# Refining a minibinder against a head-tail joining protein

A phenylalanine near the start of the head-tail joining protein presents its ring beside a tyrosine, marking one end of the site on this target. The site continues along a leucine-bearing helix and across neighboring strands, and a 63-residue minibinder lies against it with two helices. All structures and binding outcomes described here are computed rather than measured.

Target sequence: MNFYEGLRDDTAGPLIAQFGQLATYRVFGAETYDNATGKTTKGSPTDTAIQMLDLPMREREFTEAVTAQADAMLLVAAKELNAAGVTPAVDNEVIFGSKTYRILSINTVGPSSVAVIYKMAVQNA

Starting binder: DDEEEEEEFKEEVRKTLDSLADTFEQLYEIYAAEGGPDAEKKLAKIREMAKKLREKAKKILNQ

Co-folded model of the target and the binder:
Amino acid sequence: MNFYEGLRDDTAGPLIAQFGQLATYRVFGAETYDNATGKTTKGSPTDTAIQMLDLPMREREFTEAVTAQADAMLLVAAKELNAAGVTPAVDNEVIFGSKTYRILSINTVGPSSVAVIYKMAVQNA
Amino acid sequence: DDEEEEEEFKEEVRKTLDSLADTFEQLYEIYAAEGGPDAEKKLAKIREMAKKLREKAKKILNQ
């Protein structure tokens, strides 16, 4: 097991799962454009249950533009997203308790080859 | 080349450990401010985990 994979799977993942709560990670299918209405719509969602934490937004971890728009920061274990086959992306959504969030920006902890955790700046959708 | 790659690897490990510890210390501060019936248990666990990550990061620096 790579050292970063050990951090991902044996340290960060279990800790987030222990203190987190179950949330719904929502991935949208391809966007569609309706010529009749002139509107673009997101495709059908695929929902995955993922343990996460929400925290107050910290300015040092994102740009000022992102920080000004964000309502929270989500901590998401890469272990759980990898197990679910989910690649996180901007504009995906998260349902956390009664709140629906949209992902504005993702900051990855770990090297480019192995994400350990994702820090996601989110805004109320 | 291999020595430079090894040192870059160690520094990335240290940064990762410190970033994780920073994150869990932020979580500690939030739960400490909120309180509640389970707060003491959560706080103790979070502090212990952040401390372990910091100790691991220091160990990498001392190799």

Each trial mutates the working design, meaning the best binder so far, and is compared with it. Residues belong to the binder unless marked as the target's.

1. Glu3→Pro/Val13→Tyr alters the first helix, where Glu3 has no steady partner and Val13 rests against target Phe3 and Tyr4. The pair is predicted to boost binding and is kept. Tyr13 retains those neighbors and the backbone hydrogen bond to target Tyr4, while Pro3 stays uninvolved, so the contacts do not explain the gain.

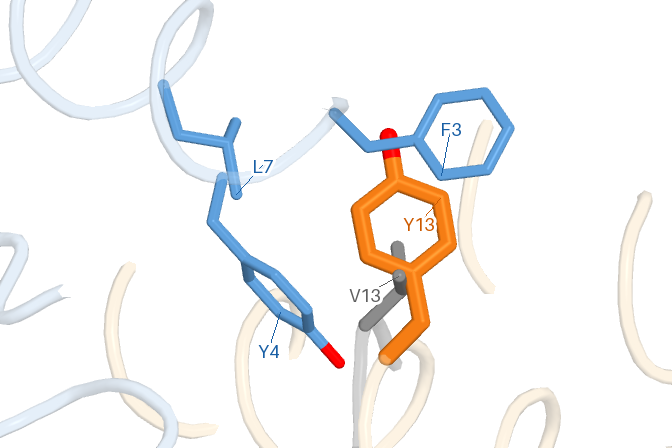
Val13→Tyr near target Phe3, Tyr4 and Leu7, with the old side chain gray, the new one orange and target residues blue. Dashes in these pictures mark polar contacts in a single prediction; some don't hold up in repeat predictions, and the text doesn't count them.

2. Tyr13→Val/Ile60→Glu restores valine beside target Phe3 and Tyr4 and replaces a second-helix isoleucine that lacks steady contact. Predicted binding rises, and both mutations carry forward. Glu60 lies against target Phe3, as Leu17 now does, and Ser19 hydrogen-bonds to target Lys119. Fuller coverage of the ring may help, though neither mutation is tested alone.

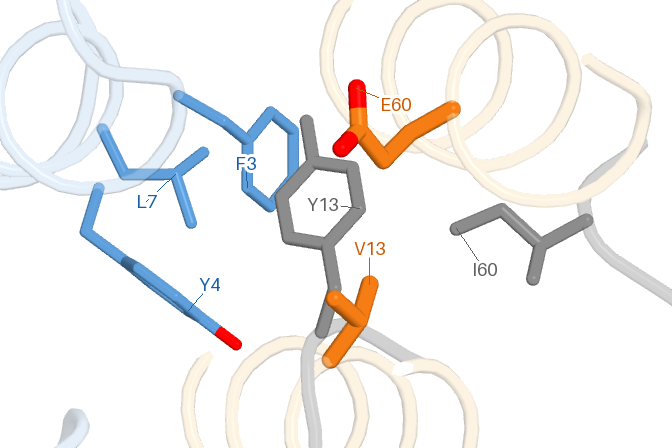
Tyr13→Val/Ile60→Glu with target Phe3, Tyr4 and Leu7.

3. Glu25→Leu/Leu27→Ala changes a glutamate grazing target Arg58 and Arg60 and a leucine nestled among target Leu15, Phe19, Leu53 and Leu55. This is predicted to diminish binding sharply and is discarded. Leu25 finds no steady partner, and Ala27 scarcely reaches the strand leucines. An underfilled hydrophobic patch is a plausible cause.

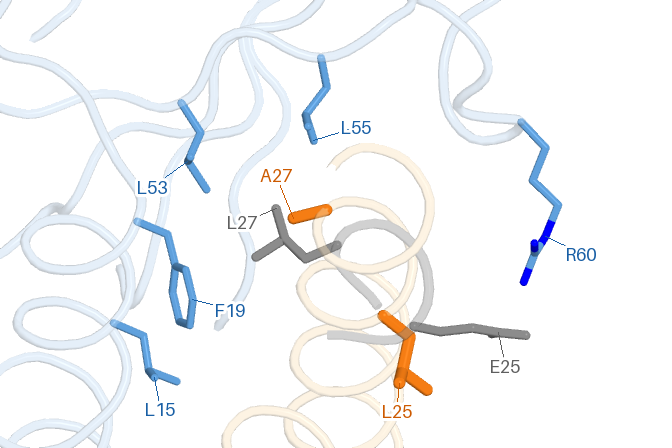
Glu25→Leu/Leu27→Ala with target Leu15, Phe19, Leu53, Leu55 and Arg60.

4. Glu12→Lys reverses a charge that sits against Pro111 in a target loop. A predicted boost in binding puts it into the working design. Lys12 only brushes target Tyr4, but Lys56 gains a salt bridge to target Asp10 and Thr23 meets target Leu15, suggesting an indirect benefit.

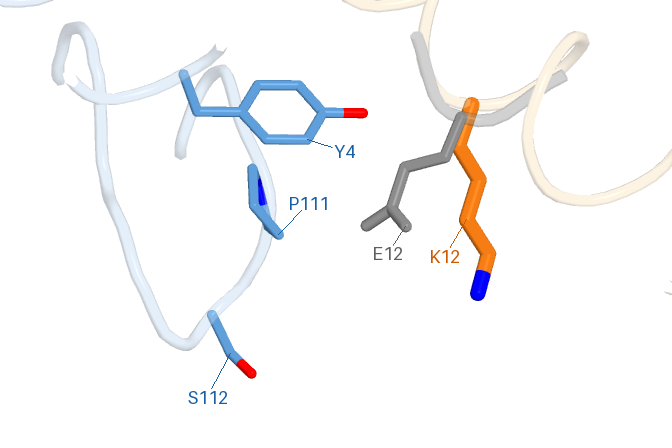
Glu12→Lys with target Tyr4, Pro111 and Ser112.

5. Lys56→Glu reverses the charge paired with target Asp10. Computed binding falls steeply, so lysine stays. Glu56 holds no steady contact, and Thr23 loses target Leu15. The mutation probably turns attraction into repulsion between two carboxylates.

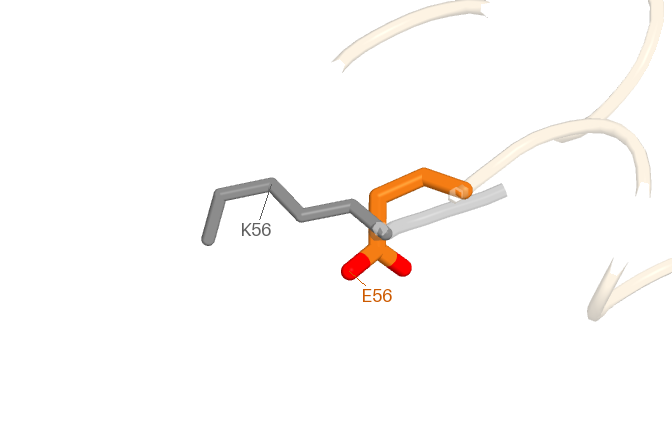
Lys56→Glu, with the old binder laid onto the new pose and no target residue near enough to draw.

6. Leu53→Ser/Glu60→Asn replaces a leucine skimming target Leu7 and Thr11 and the glutamate against target Phe3. Binding is predicted to diminish greatly, and neither is kept. Both new residues keep similar contacts, yet Leu20 loses target Ile117 and Thr23 loses target Leu15. The binder's Leu53 may brace its two helices, although the paired mutation leaves this uncertain.

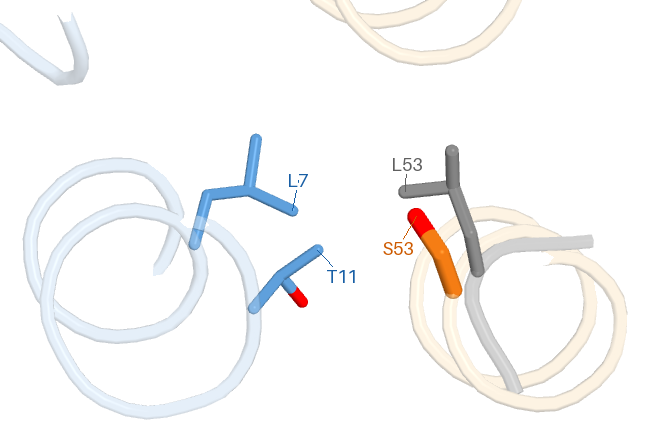
Leu53→Ser with target Leu7 and Thr11.

7. Lys12→Glu/Leu17→Val removes the lysine brushing target Tyr4 and shortens a leucine touching target Phe3 and Leu7. The combination boosts predicted binding and is adopted. Glu12 returns to target Pro111, Val17 keeps only target Phe3, and the Lys56 salt bridge lapses. Since only Val17 distinguishes this binder from that of trial 2, the smaller side chain seems to fit better.

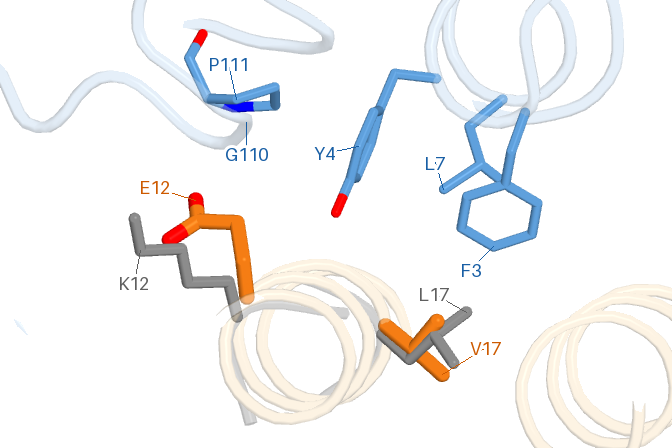
Lys12→Glu/Leu17→Val with target Phe3, Tyr4, Leu7, Gly110 and Pro111.

8. Ser19→Leu/Leu27→Tyr enlarges two residues. Ser19 touches target Val109 and hydrogen-bonds to target Glu61 and Lys119, while Leu27 meets target Phe19, Leu53 and Leu55. Predicted binding is greatly diminished, and the pair is dropped. No reliable bound arrangement emerges, so crowding by the larger side chains is only a guess.

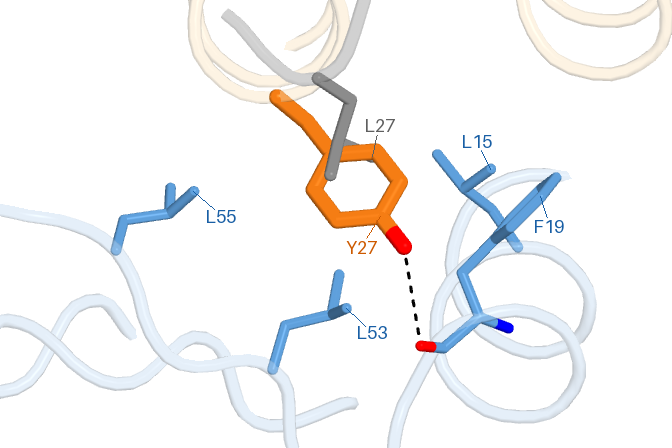
Leu27→Tyr with target Leu15, Phe19, Leu53 and Leu55.

9. Glu12→Phe/Tyr31→Ile swaps residues lying against target Pro111 and Phe19, respectively. Predicted binding holds about level, and the working design stands. Both contacts survive, Phe12 adds target Tyr4 and Gly110, and the Lys56 salt bridge returns. These gains may be offset as Val13 loses its backbone hydrogen bond and Leu27 loses target Leu55.

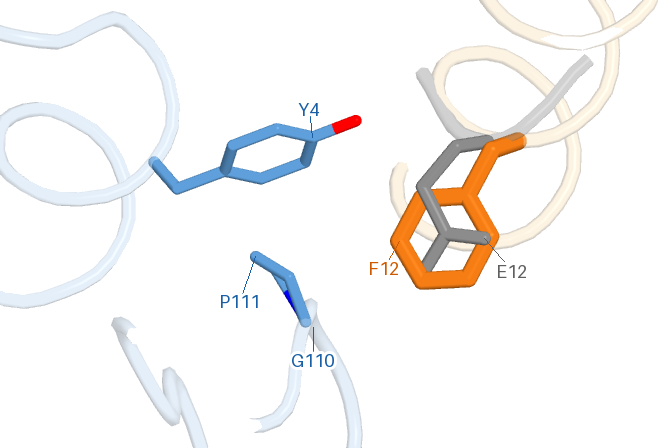
Glu12→Phe with target Tyr4, Gly110 and Pro111.

10. Lys45→Leu removes a charge alongside target Gln18 and Phe19. Binding is predicted to be essentially unchanged, so Lys45 remains. Leucine covers the same two residues, suggesting that this contact relies on the hydrocarbon part of lysine more than its charge.

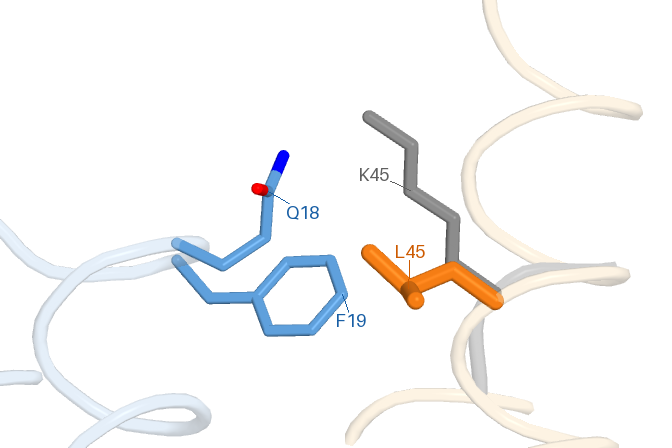
Lys45→Leu with target Gln18 and Phe19.

11. Val17→Phe/Ala57→Lys adds bulk around target Phe3, which Val17 presses against and Ala57 just reaches. The pair is predicted to diminish binding and is set aside. Phe17 contacts target Phe3 and Leu7, as leucine once did, while Lys57 has no steady partner. Space at position 17 may be limited, though Lys57 could also contribute.

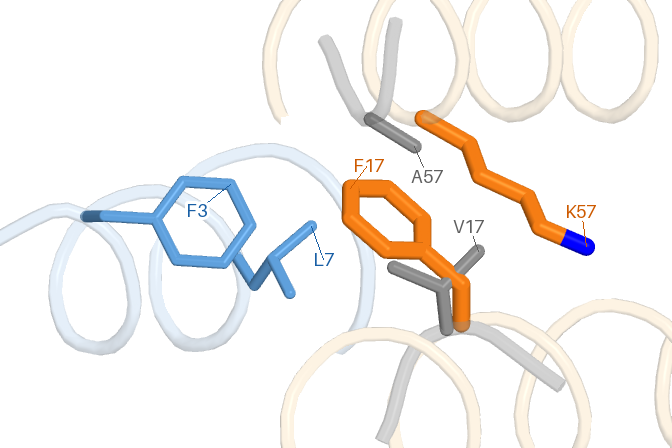
Val17→Phe/Ala57→Lys with target Phe3 and Leu7.

12. Gln26→Met/Lys45→Arg replaces a glutamine that touches target Leu55 and hydrogen-bonds to the target Pro56 backbone, plus the lysine beside target Gln18 and Phe19. Computed binding hardly moves, and neither is retained. Met26 spreads over target Leu55, Pro56, Arg58 and Met73, and Arg45 hydrogen-bonds to target Gln18. The new contacts may merely repay the lost hydrogen bond.

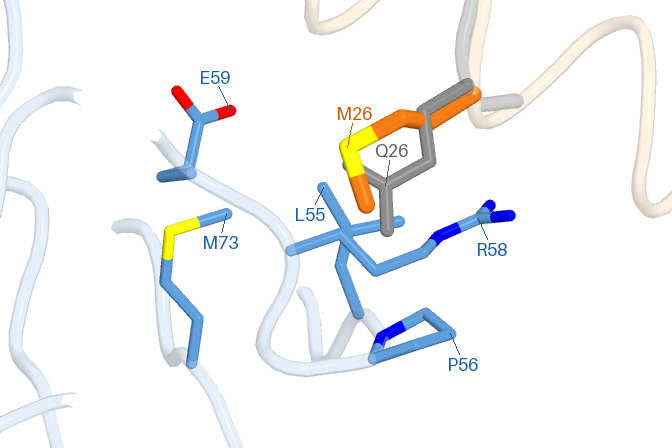
Gln26→Met with target Leu55, Pro56, Arg58, Glu59 and Met73.

13. Glu60→Trp puts a large aromatic where glutamate meets target Phe3. It diminishes predicted binding, so Glu60 stays. Trp60 touches the same ring, and Val13 gains packing against target Tyr4. These contacts offer no clear reason for the loss.

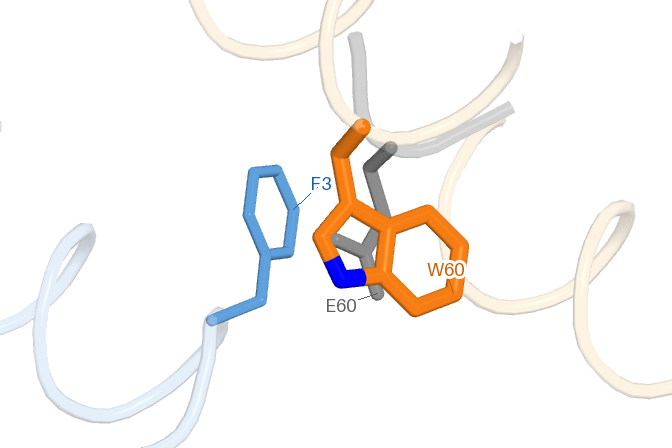
Glu60→Trp with target Phe3.

14. Phe24→Ser/Ala57→Leu exchanges a ring lying on target Thr11 and Leu15 and an alanine grazing target Phe3. A large drop in binding is predicted, and the pair is rejected. Ser24 hardly reaches target Leu15, and Leu57 makes no lasting contact. Lost hydrophobic cover on the target helix is a likely contributor.

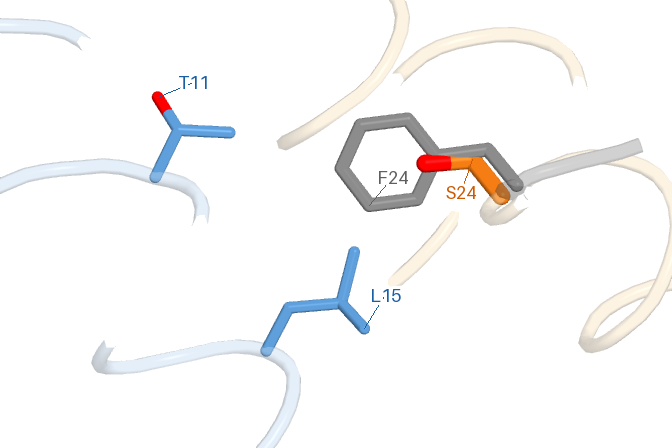
Phe24→Ser with target Thr11 and Leu15.

15. Lys56→Gln/Glu60→Ser neutralizes a lysine loosely touching target Phe3, Gly6, Leu7, Asp10 and Thr11, and the glutamate on target Phe3. Together they are predicted to diminish binding, leaving the working design as it is. Gln56 hydrogen-bonds to target Thr11, and Ser60 still meets the ring. That bond may not replace a positive charge near target Asp10, but the two effects cannot be separated.

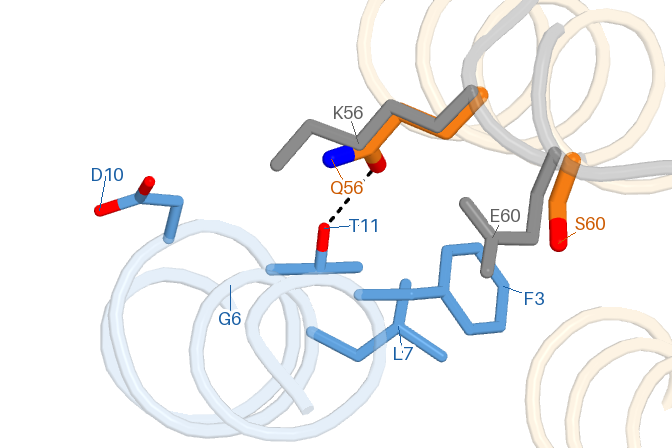
Lys56→Gln/Glu60→Ser with target Phe3, Gly6, Leu7, Asp10 and Thr11.

16. Phe9→His/Thr23→Ile changes a ring skimming target Tyr4 and a threonine that touches target Leu15 and Leu75 and hydrogen-bonds to target Lys119. Modelled binding gets a boost, and both carry forward. His9 remains peripheral, Ile23 packs against all three of threonine's partners, and Val13 settles against target Tyr4. Positions 19 and 23 lose their hydrogen bonds to the target, so better nonpolar packing may outweigh them.

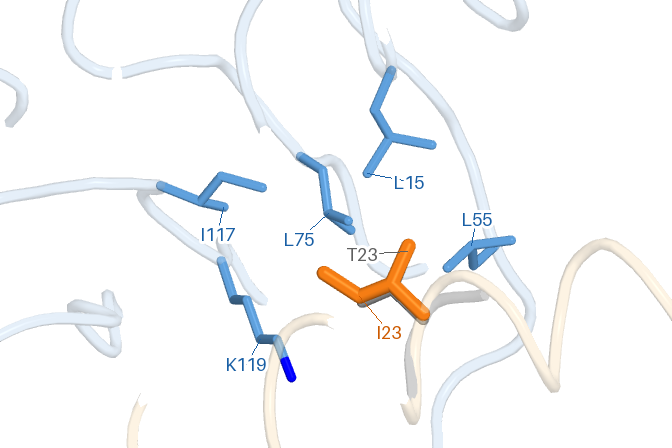
Thr23→Ile with target Leu15, Leu55, Leu75, Ile117 and Lys119.

17. Thr16→Gly/Met49→Ile alters a threonine against target Tyr4 and a methionine across target Pro14 and Leu15. The pair is predicted to diminish binding severely and is not kept. Gly16 only grazes target Val109, Ile49 only skims the target helix, and Glu12, Val13 and Leu20 each lose packing. Glycine may loosen the first helix, while isoleucine lacks methionine's reach.

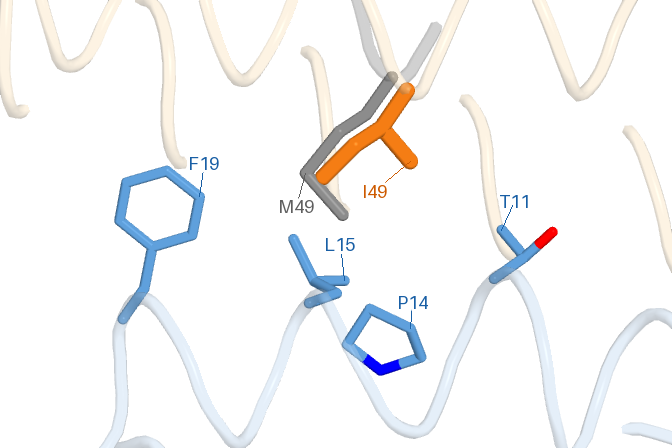
Met49→Ile with target Thr11, Pro14, Leu15 and Phe19.

The best design overall comes from trial 16 and carries Glu3→Pro/Phe9→His/Leu17→Val/Thr23→Ile/Ile60→Glu. It is predicted to bind far better than the starting binder, with a confidently modelled interface.

Final binder: DDPEEEEEHKEEVRKTVDSLADIFEQLYEIYAAEGGPDAEKKLAKIREMAKKLREKAKKELNQ

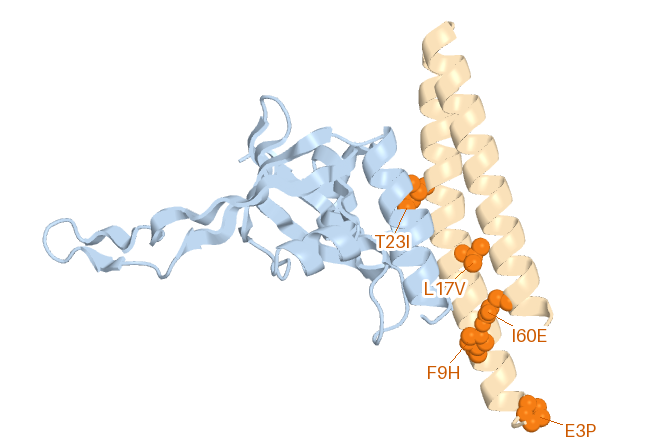
The final complex, with the target pale blue, the binder pale orange and side chains that differ from the start as orange spheres.

Against this target, the predictions favor a well-fitted hydrophobic center: Leu27 against target Phe19, Leu53 and Leu55, with Ile23, Phe24 and Met49 around target Leu15, and Leu20 on target Leu7, Val116 and Ile117. Around target Phe3 and Tyr4, they favor compact Val13, Thr16 and Val17, together with Glu60. Position 56 is best left positive near target Asp10, whereas positions 26, 31 and 45 appear tolerant.

The predictions argue against an acid at 56 or tryptophan at 60. On the less certain evidence of paired mutations, they also discourage shrinking binder positions 16, 24, 27 or 53, shortening the reach of 49, and adding bulk at 17, 19, 27 or 57.